Editing a nanobody against a nucleotidyltransferase domain-containing protein

The target was a nucleotidyltransferase domain-containing protein from Candidatus Pacearchaeota archaeon, possibly a single domain of it: MSKKIPNIEKILDFKEFLDDIVLVTGSYANNKQTSKSDIDLVIITKEDPFKKQKLIDNLTSLFLPKFHPIVISYKDFIEMLLDTKENYGKEIFKNRLLFRNSRRYYELIKEAVKNGFRG

The starting nanobody, numbered sequentially rather than by an antibody scheme, was: QVQLVESGGGLVQAGGSLRLSCAASGFKSKYYYLYWYRQAPGKEREWVAAIITFTGSTEYADSVKGRFTISRDNAKNTVYLQMNSLKPEDTAVYYCYVQDFREYWGQGTQVTVSA

Folding the sequences together gives this model.
Amino acid sequence: MSKKIPNIEKILDFKEFLDDIVLVTGSYANNKQTSKSDIDLVIITKEDPFKKQKLIDNLTSLFLPKFHPIVISYKDFIEMLLDTKENYGKEIFKNRLLFRNSRRYYELIKEAVKNGFRG
Amino acid sequence: QVQLVESGGGLVQAGGSLRLSCAASGFKSKYYYLYWYRQAPGKEREWVAAIITFTGSTEYADSVKGRFTISRDNAKNTVYLQMNSLKPEDTAVYYCYVQDFREYWGQGTQVTVSA
């Protein structure tokens, strides 16, 4: 709420993402964006990530600043947190700005912790 | 620097098979979406198949289900498209496309299916 991300409300108003976790990572999430920065958008869903990826790509394709959206399933996000190697699930954990369903996000973190994730 | 290199295209008779490869390098992690698209002359580029390389989850366009199989070899950082029961309408330039907060396209490889 305190931070405005250009065009984020158009994504939040799109009913197909109502039940999904919506967050931003990268420079917009840690206040280091410039006028040339792209927006790294993440949608975490319990539904089909391939279908959702196509939807968000189409929705954001003409936005300025440019969005780089990635859709991740709940299962894959937890698996990325539990992996021993660097990956962008761990980068999301370290640097995110949540816009929708933050309770579900922290439930996923709690599940990962239960299975060995230490942060 | 991320690089994508397709190979394996060629000329084949209808009913035949080809295996396309997309060799990917320069990615930070094993998690990315890799898609196969194709573009026939005079037509728009269309999606064919996709894989999430971390988990191996796959999806196919209805027009290729049961005939095409996408797979991966993470040791070689390579994704394959096995194309069986090829039809003349499968003739196109096939592109691999990777999505990892950035978008990357390969150069394309020609597949031609003769009657």
């Amino acid at each position: 709420m305190s931070k405005k991300i250009p065009n984020i409300e158009k994504i939040l108003d799109f009913k197909e993402f109502l039940d999904d976790i919506v967050l931003v990572t990268g420079s917009y999430a840690n206040n280091k964006q410039t006028s040339k920065s792209d927006i790294d958008l993440v949608i975490i869903t319990k539904e089909d990530p391939f279908k959702k990826q196509k939807l968000i790509d189409n929705l954001t394709s003409l936005f300025l600043p440019k969005f780089h959206p990635i859709v991740i399933s709940y299962k894959d996000f937890i698996e990325m947190l539990l992996d021993t190697k660097e990956n962008y699930g761990k980068e999301i954990f370290k640097n995110r700005l949540l816009f929708r369903n933050s309770r579900r996000y922290y439930e996923l973190i709690k599940e990962a912790v239960k299975n060995g994730f230490r942060g | 620097q991320v690089q994508l290199v397709e190979s394996g295209g060629g000329l084949v008779q209808a009913g035949g098979s080809l295996r396309l490869s997309c060799a990917a390098s320069g990615f930070k992690s094993k998690y990315y979406y890799l898609y196969w698209y194709r573009q026939a002359p005079g037509k728009e580029r269309e999606w064919v198949a996709a894989i999430i390389t971390f988990t191996g989850s796959t999806e196919y366009a209805d027009s290729v289900k049961g005939r095409f199989t996408i797979s991966r070899d993470n040791a070689k950082n390579t994704v394959y498209l096995q194309m069986n029961s090829l039809k003349p309408e499968d003739t196109a330039v096939y592109y691999c496309y990777v999505q990892d907060f950035r978008e990357y396209w390969g150069q394309g490889t020609q597949v031609t299916v003769s009657a």

Every structure and every change in binding here came from computation, and none was measured.

1. We begin with K28T, in CDR1, which left computed binding about where it was. The binder's Lys28 had only grazed the target's Glu86 and Glu91, and the shorter, neutral threonine still grazed Glu86. Elsewhere, the binder's Tyr31 lost its hold on the target's Asp76, and the binder's Phe54 came off Asp83. The lysine apparently had little to give up in this pose, and the starting design remained the running best.

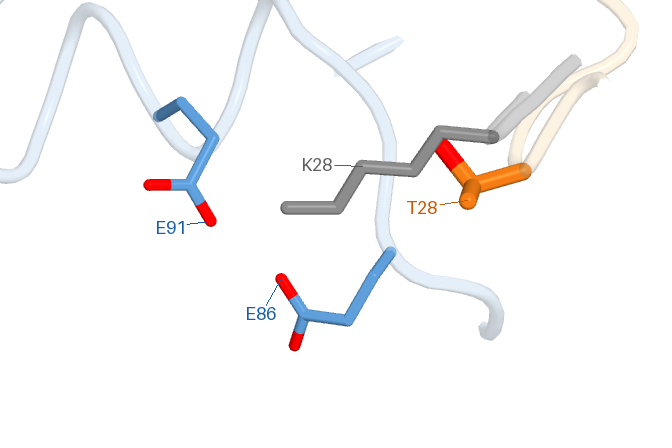
K28T near the target's Glu86 and Glu91, with the old side chain in gray, the new one in orange and target residues in blue. The close-ups each come from a single predicted structure, whose polar contacts are dashed; the description keeps to bonds found in a majority of the models.

2. A50P, in CDR2, was also predicted to make no real difference to binding. Proline rested against the target's Phe50 just as alanine had, which suggested that either compact, nonpolar residue suited the spot. In CDR1, the binder's Lys30 gained a salt bridge to the target's Asp83 while Tyr31 let go of Asp76, and such shifts may have cancelled out. The edit was not kept.

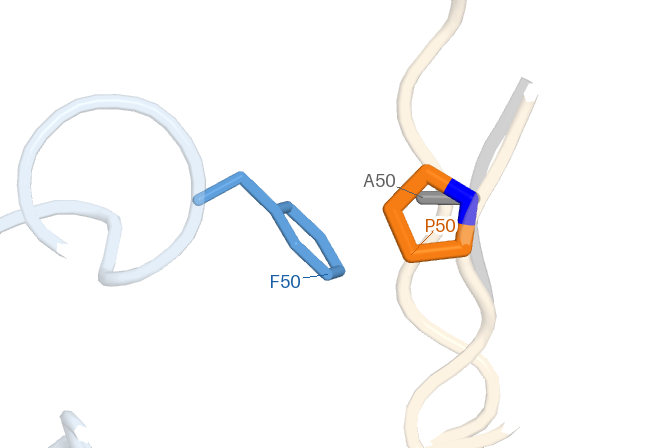
A50P beside the target's Phe50.

3. Next came Y33N in CDR1 together with S57A in CDR2, and computed binding fell sharply. The binder's Tyr33 had leaned on the target's Phe50 and hydrogen-bonded to the backbone of Val71, whereas the binder's Ser57 had only brushed Phe50. The variant could not be placed reliably on the target. Asparagine has neither the ring nor the reach of tyrosine, making it the likelier culprit, although the pairing left that unproven.

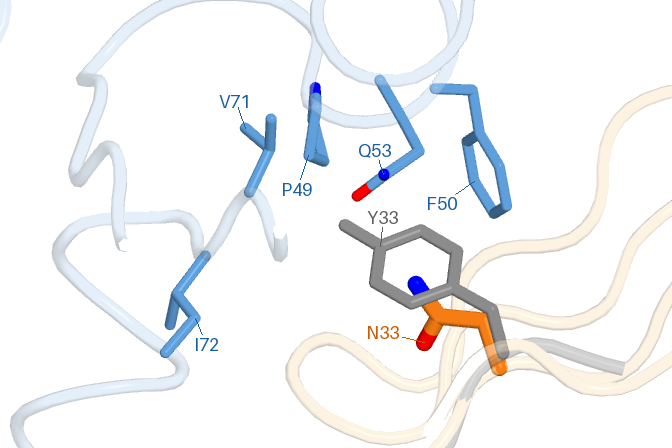
Y33N, laid onto the earlier design's pose, with the target's Pro49, Phe50, Gln53, Val71 and Ile72.

4. A50Y was predicted to weaken binding. Alanine had sat directly against the target's Phe50, and with tyrosine in its place the pose became uncertain. Two aromatic rings can pair well, but they need room. Since alanine and proline were both tolerated, the space here was probably too tight for a large side chain.

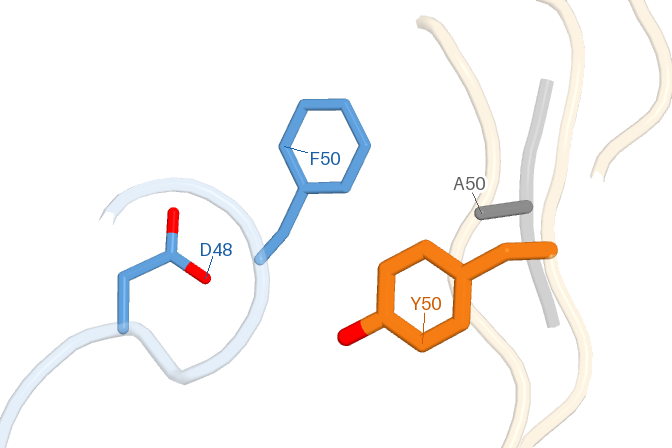
A50Y with the target's Asp48 and Phe50.

5. With Y33R alone, computed binding went down steeply, and no dependable pose emerged. Arginine is long and can donate hydrogen bonds, but it is also flexible and charged. It was presumably a poor substitute for a rigid ring that lay against the target's Phe50 while presenting a hydroxyl to the Val71 backbone. This time the loss could be assigned to binder position 33 itself.

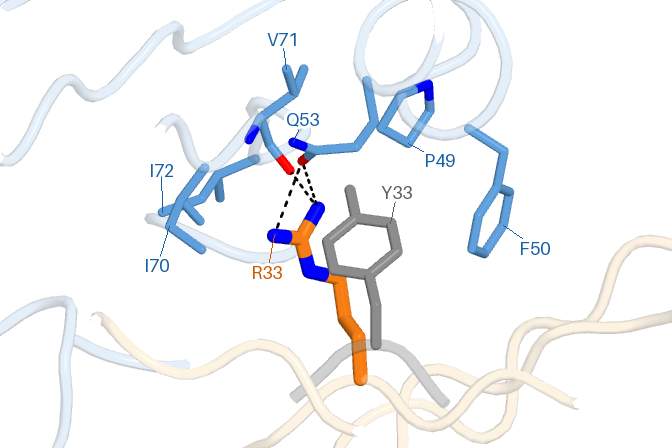
Y33R among the target's Pro49, Phe50, Gln53, Ile70, Val71 and Ile72.

6. I51F, in CDR2, was predicted to diminish binding greatly. The binder's Ile51 had made only glancing contact with the target's Phe50, so the contacts did not explain why the variant lacked a convincing pose. This residue usually points into a nanobody's core, and a bulkier ring may have disturbed the loop that holds its neighbors against the target.

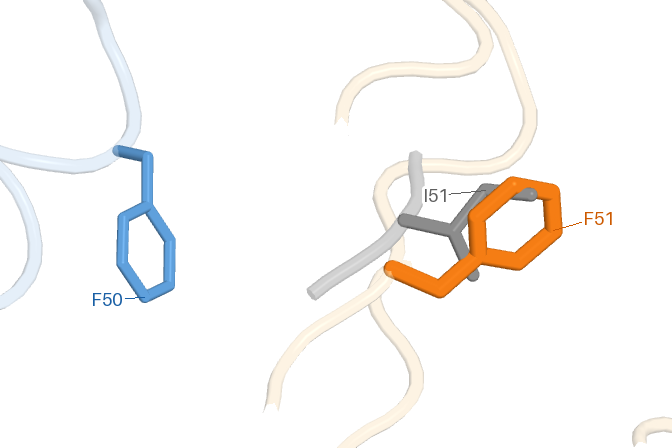
I51F near the target's Phe50.

7. The CDR2 pair F54K and T58F sent computed binding far down, with no trustworthy pose to inspect. The binder's Phe54 had lain against the target's Glu79 and Asp83, while Thr58 had scarcely reached Phe50. A lysine might seem a natural partner for those acids, but it gave up a broad packing surface. Either that loss or the added bulk at position 58 could have been responsible, and the starting design stayed the running best.

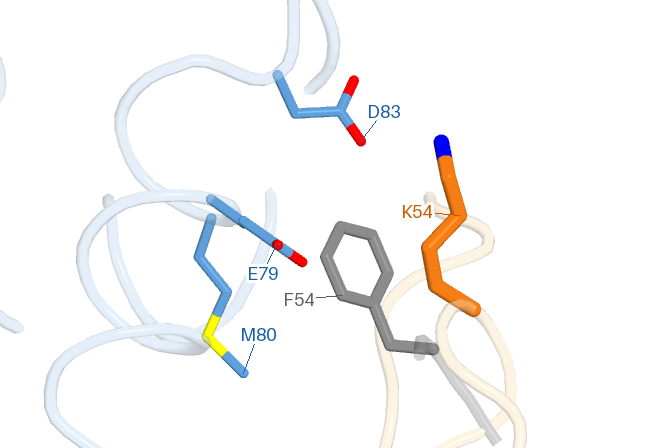
F54K with the target's Glu79, Met80 and Asp83.

8. Q99K, in CDR3, was predicted to boost binding by a large margin. The binder's Gln99 had hydrogen-bonded to the target's Gln53, Asp57 and Pro69 backbone, and had packed against Ile70. Lysine traded these for a salt bridge with Asp57, so a full positive charge seemed to suit that acid better than a neutral amide did. CDR1 also rearranged: Lys30 engaged the target's Asp83 and Glu86, Tyr32 met Ile72, and Tyr31 left Asp76 and Met80. This variant became the running best.

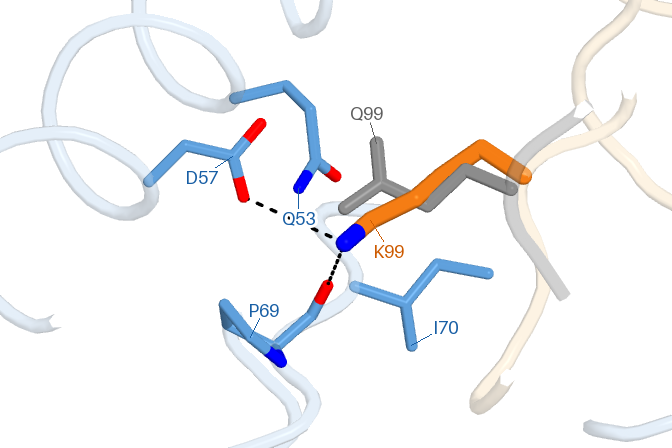
Q99K with the target's Gln53, Asp57, Pro69 and Ile70.

9. On that background, S29F in CDR1 was predicted to strengthen binding. The binder's small Ser29 had touched the target's Glu86 and Asn87. Phenylalanine kept those contacts and extended to Tyr88 and Glu91, plausibly covering surface that serine had left open. The binder's Phe54 also settled against the target's Asp76, although Lys30 lost its bonds to Asp83 and Glu86. The new running best carried both Q99K and S29F.

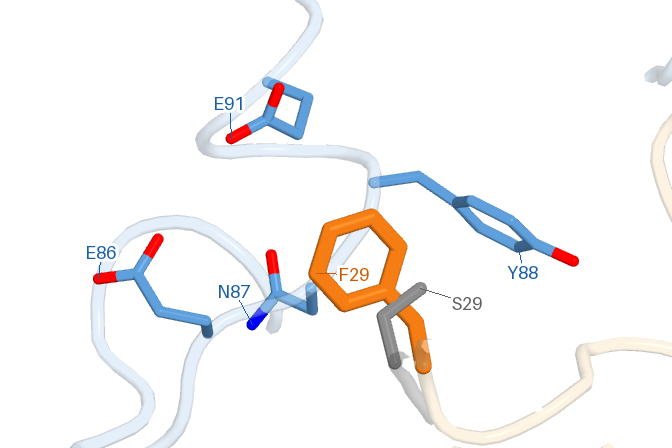
S29F against the target's Glu86, Asn87, Tyr88 and Glu91.

10. Combining F29L and Y35A, both in CDR1, brought a large drop in computed binding. Leucine replaced the ring that had spanned the target's Glu86, Asn87, Tyr88 and Glu91, and alanine replaced a tyrosine that only skimmed Gln53. The resulting pose was too uncertain to read. Leucine may have covered the patch less well, or the binder's Tyr35 may have been supporting nearby loops, but the two effects could not be separated.

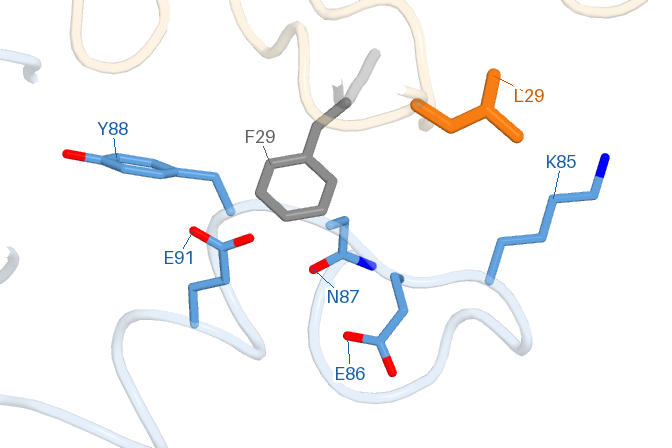
F29L with the target's Lys85, Glu86, Asn87, Tyr88 and Glu91.

11. F29L appeared again, now with Y33W, and the pair was predicted to weaken binding severely. In the running best, the binder's Tyr33 hydrogen-bonded to the backbones of the target's Pro49 and Val71 and nestled against Phe50, Gln53 and Ile70. Tryptophan is aromatic too, but it is wider and has no hydroxyl, so it may have fitted poorly. With no credible pose, and with Phe29 also gone, neither edit could take the blame alone.

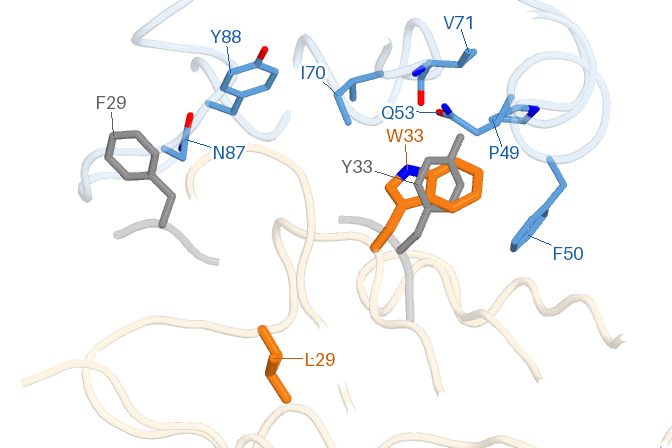
Y33W and F29L with the target's Pro49, Phe50, Gln53, Ile70, Val71, Asn87 and Tyr88.

12. Computed binding went down with Y33F and Y35T. Here the contacts could be read: phenylalanine packed against the target's Pro49, Phe50 and Gln53, but the backbone hydrogen bonds and the Ile70 contact were gone. Threonine at position 35 made no lasting contact, and the binder's Trp47 newly touched the target's Lys54. The ring seemed to preserve the pose while the missing hydroxyl cost some binding, though Y35T may have contributed. The running best was unchanged.

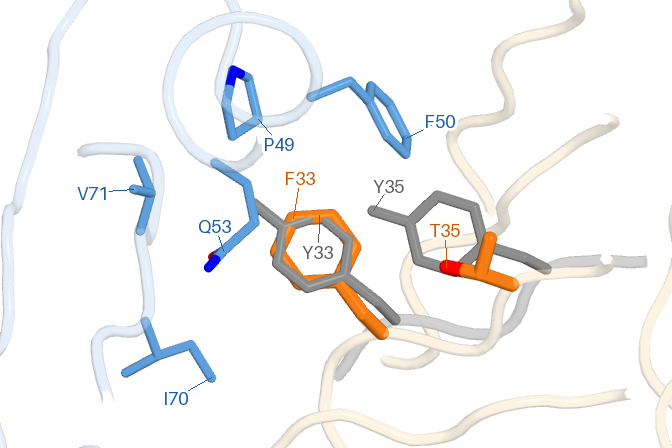
Y33F and Y35T with the target's Pro49, Phe50, Gln53, Ile70 and Val71.

13. E59V, in CDR2, left computed binding essentially level. The binder's Glu59 had packed against the target's Phe50 while sitting close to Asp48, another negative charge. Valine kept the packing and removed the like-charge pairing, though the binder's Phe54 slipped off Asp76. The repulsion may have been mild, or its relief offset, and the edit was not carried forward.

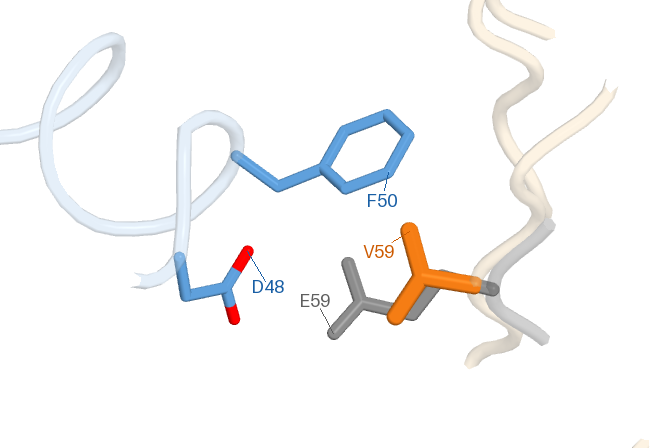
E59V beside the target's Asp48 and Phe50.

14. K30L in CDR1 and T55S in CDR2 were together predicted to boost binding. Neither new side chain made an obvious contribution. The binder's Lys30 had only grazed the target's Tyr88, and leucine found no stable partner. Thr55 had hydrogen-bonded to the target's Asp76, which serine merely brushed. The gain may instead have come from a shift in CDR1: Lys28 formed a salt bridge with the target's Glu91, and Tyr31 reached Ile70 and the Val71 backbone as Tyr32 withdrew. Both edits entered the running best, with the credit undivided.

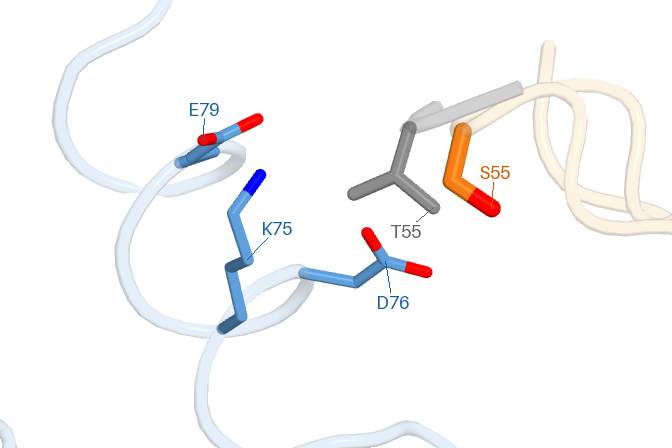
T55S near the target's Lys75, Asp76 and Glu79.

15. S55Y was predicted to diminish binding substantially. Where serine had hardly met the target's Asp76, tyrosine pressed against Lys75, Asp76 and Glu79, and the binder's Lys99 added packing on Gln53. So here was more contact with a worse result, which the contacts alone did not explain. Perhaps the ring crowded these charged residues or shielded them from water, as the smaller serine and threonine would not. Serine stayed.

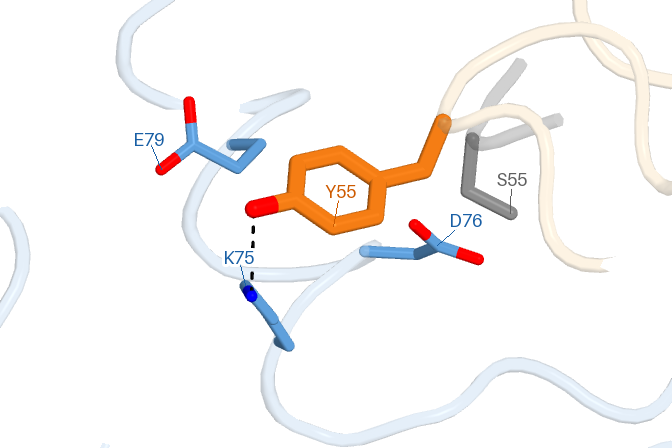
S55Y with the target's Lys75, Asp76 and Glu79.

16. Y32I in CDR1 with D100T in CDR3 produced no appreciable change in computed binding. The binder's Tyr32 had no persistent contact, whereas isoleucine tucked against the target's Ile70, Met80 and Tyr88. Threonine kept Asp100's packing on Tyr88 but lost its hydrogen bond. The binder's Lys99 gained packing, while the Lys28 salt bridge and Tyr31's contacts with Ile70 and Val71 disappeared. Nonpolar gains appeared to balance polar losses, and neither edit was kept.

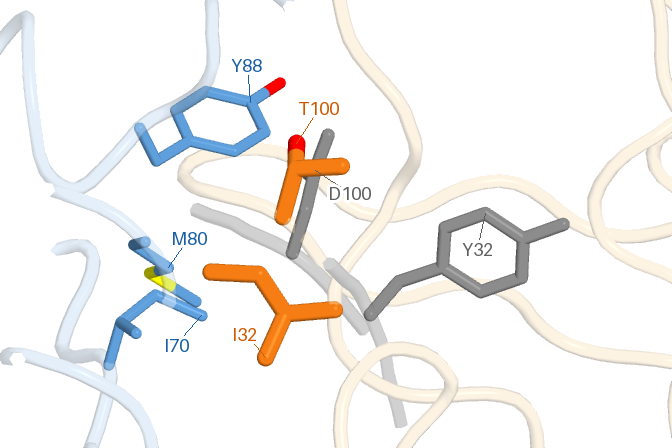
D100T and Y32I with the target's Ile70, Met80 and Tyr88.

The best design overall was therefore variant 14, carrying S29F, K30L, T55S and Q99K. It had a confidently modelled interface and was predicted to bind far more strongly than the starting nanobody.

Its sequence was: QVQLVESGGGLVQAGGSLRLSCAASGFKFLYYYLYWYRQAPGKEREWVAAIITFSGSTEYADSVKGRFTISRDNAKNTVYLQMNSLKPEDTAVYYCYVKDFREYWGQGTQVTVSA

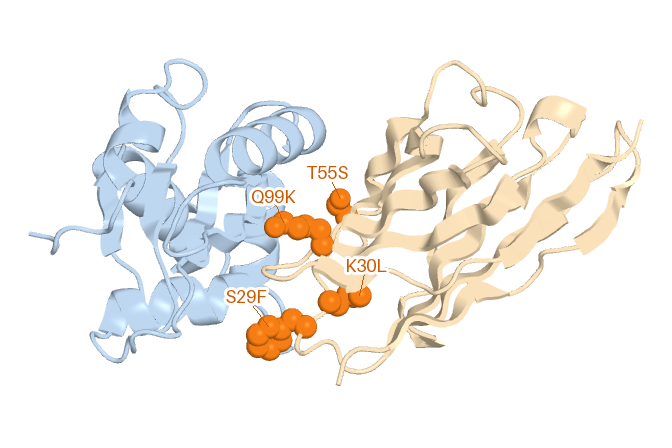
The whole final complex, with the target in pale blue, the binder in pale orange and the side chains that differ from the start as orange spheres.

So what did this target want from a binder? The predictions favored a positive charge at binder position 99, facing the target's Asp57, and a phenylalanine at 29, spread across Glu86, Asn87, Tyr88 and Glu91. They favored tyrosine at 33, with its ring on the target's Phe50 and its hydroxyl available to the Pro49 and Val71 backbones. Every variant that replaced it did worse.

Other binder residues carried the modelled interface without being tested alone. Tyr31 and Phe101 laid aromatic rings along the target's strand around Ile70, Phe54 rested on the helix bearing Asp76, Glu79 and Met80, and Arg102 paired with Asp40. Lys28 paired with Glu91 in the final design, although it had been dispensable at the start.

The predictions favored keeping binder positions 50 and 55 compact and retaining isoleucine at 51, since an aromatic ring at any of these lowered computed binding. They gave no reward for removing the negative charge at 59, and extra contact with the target was not enough by itself to improve a design.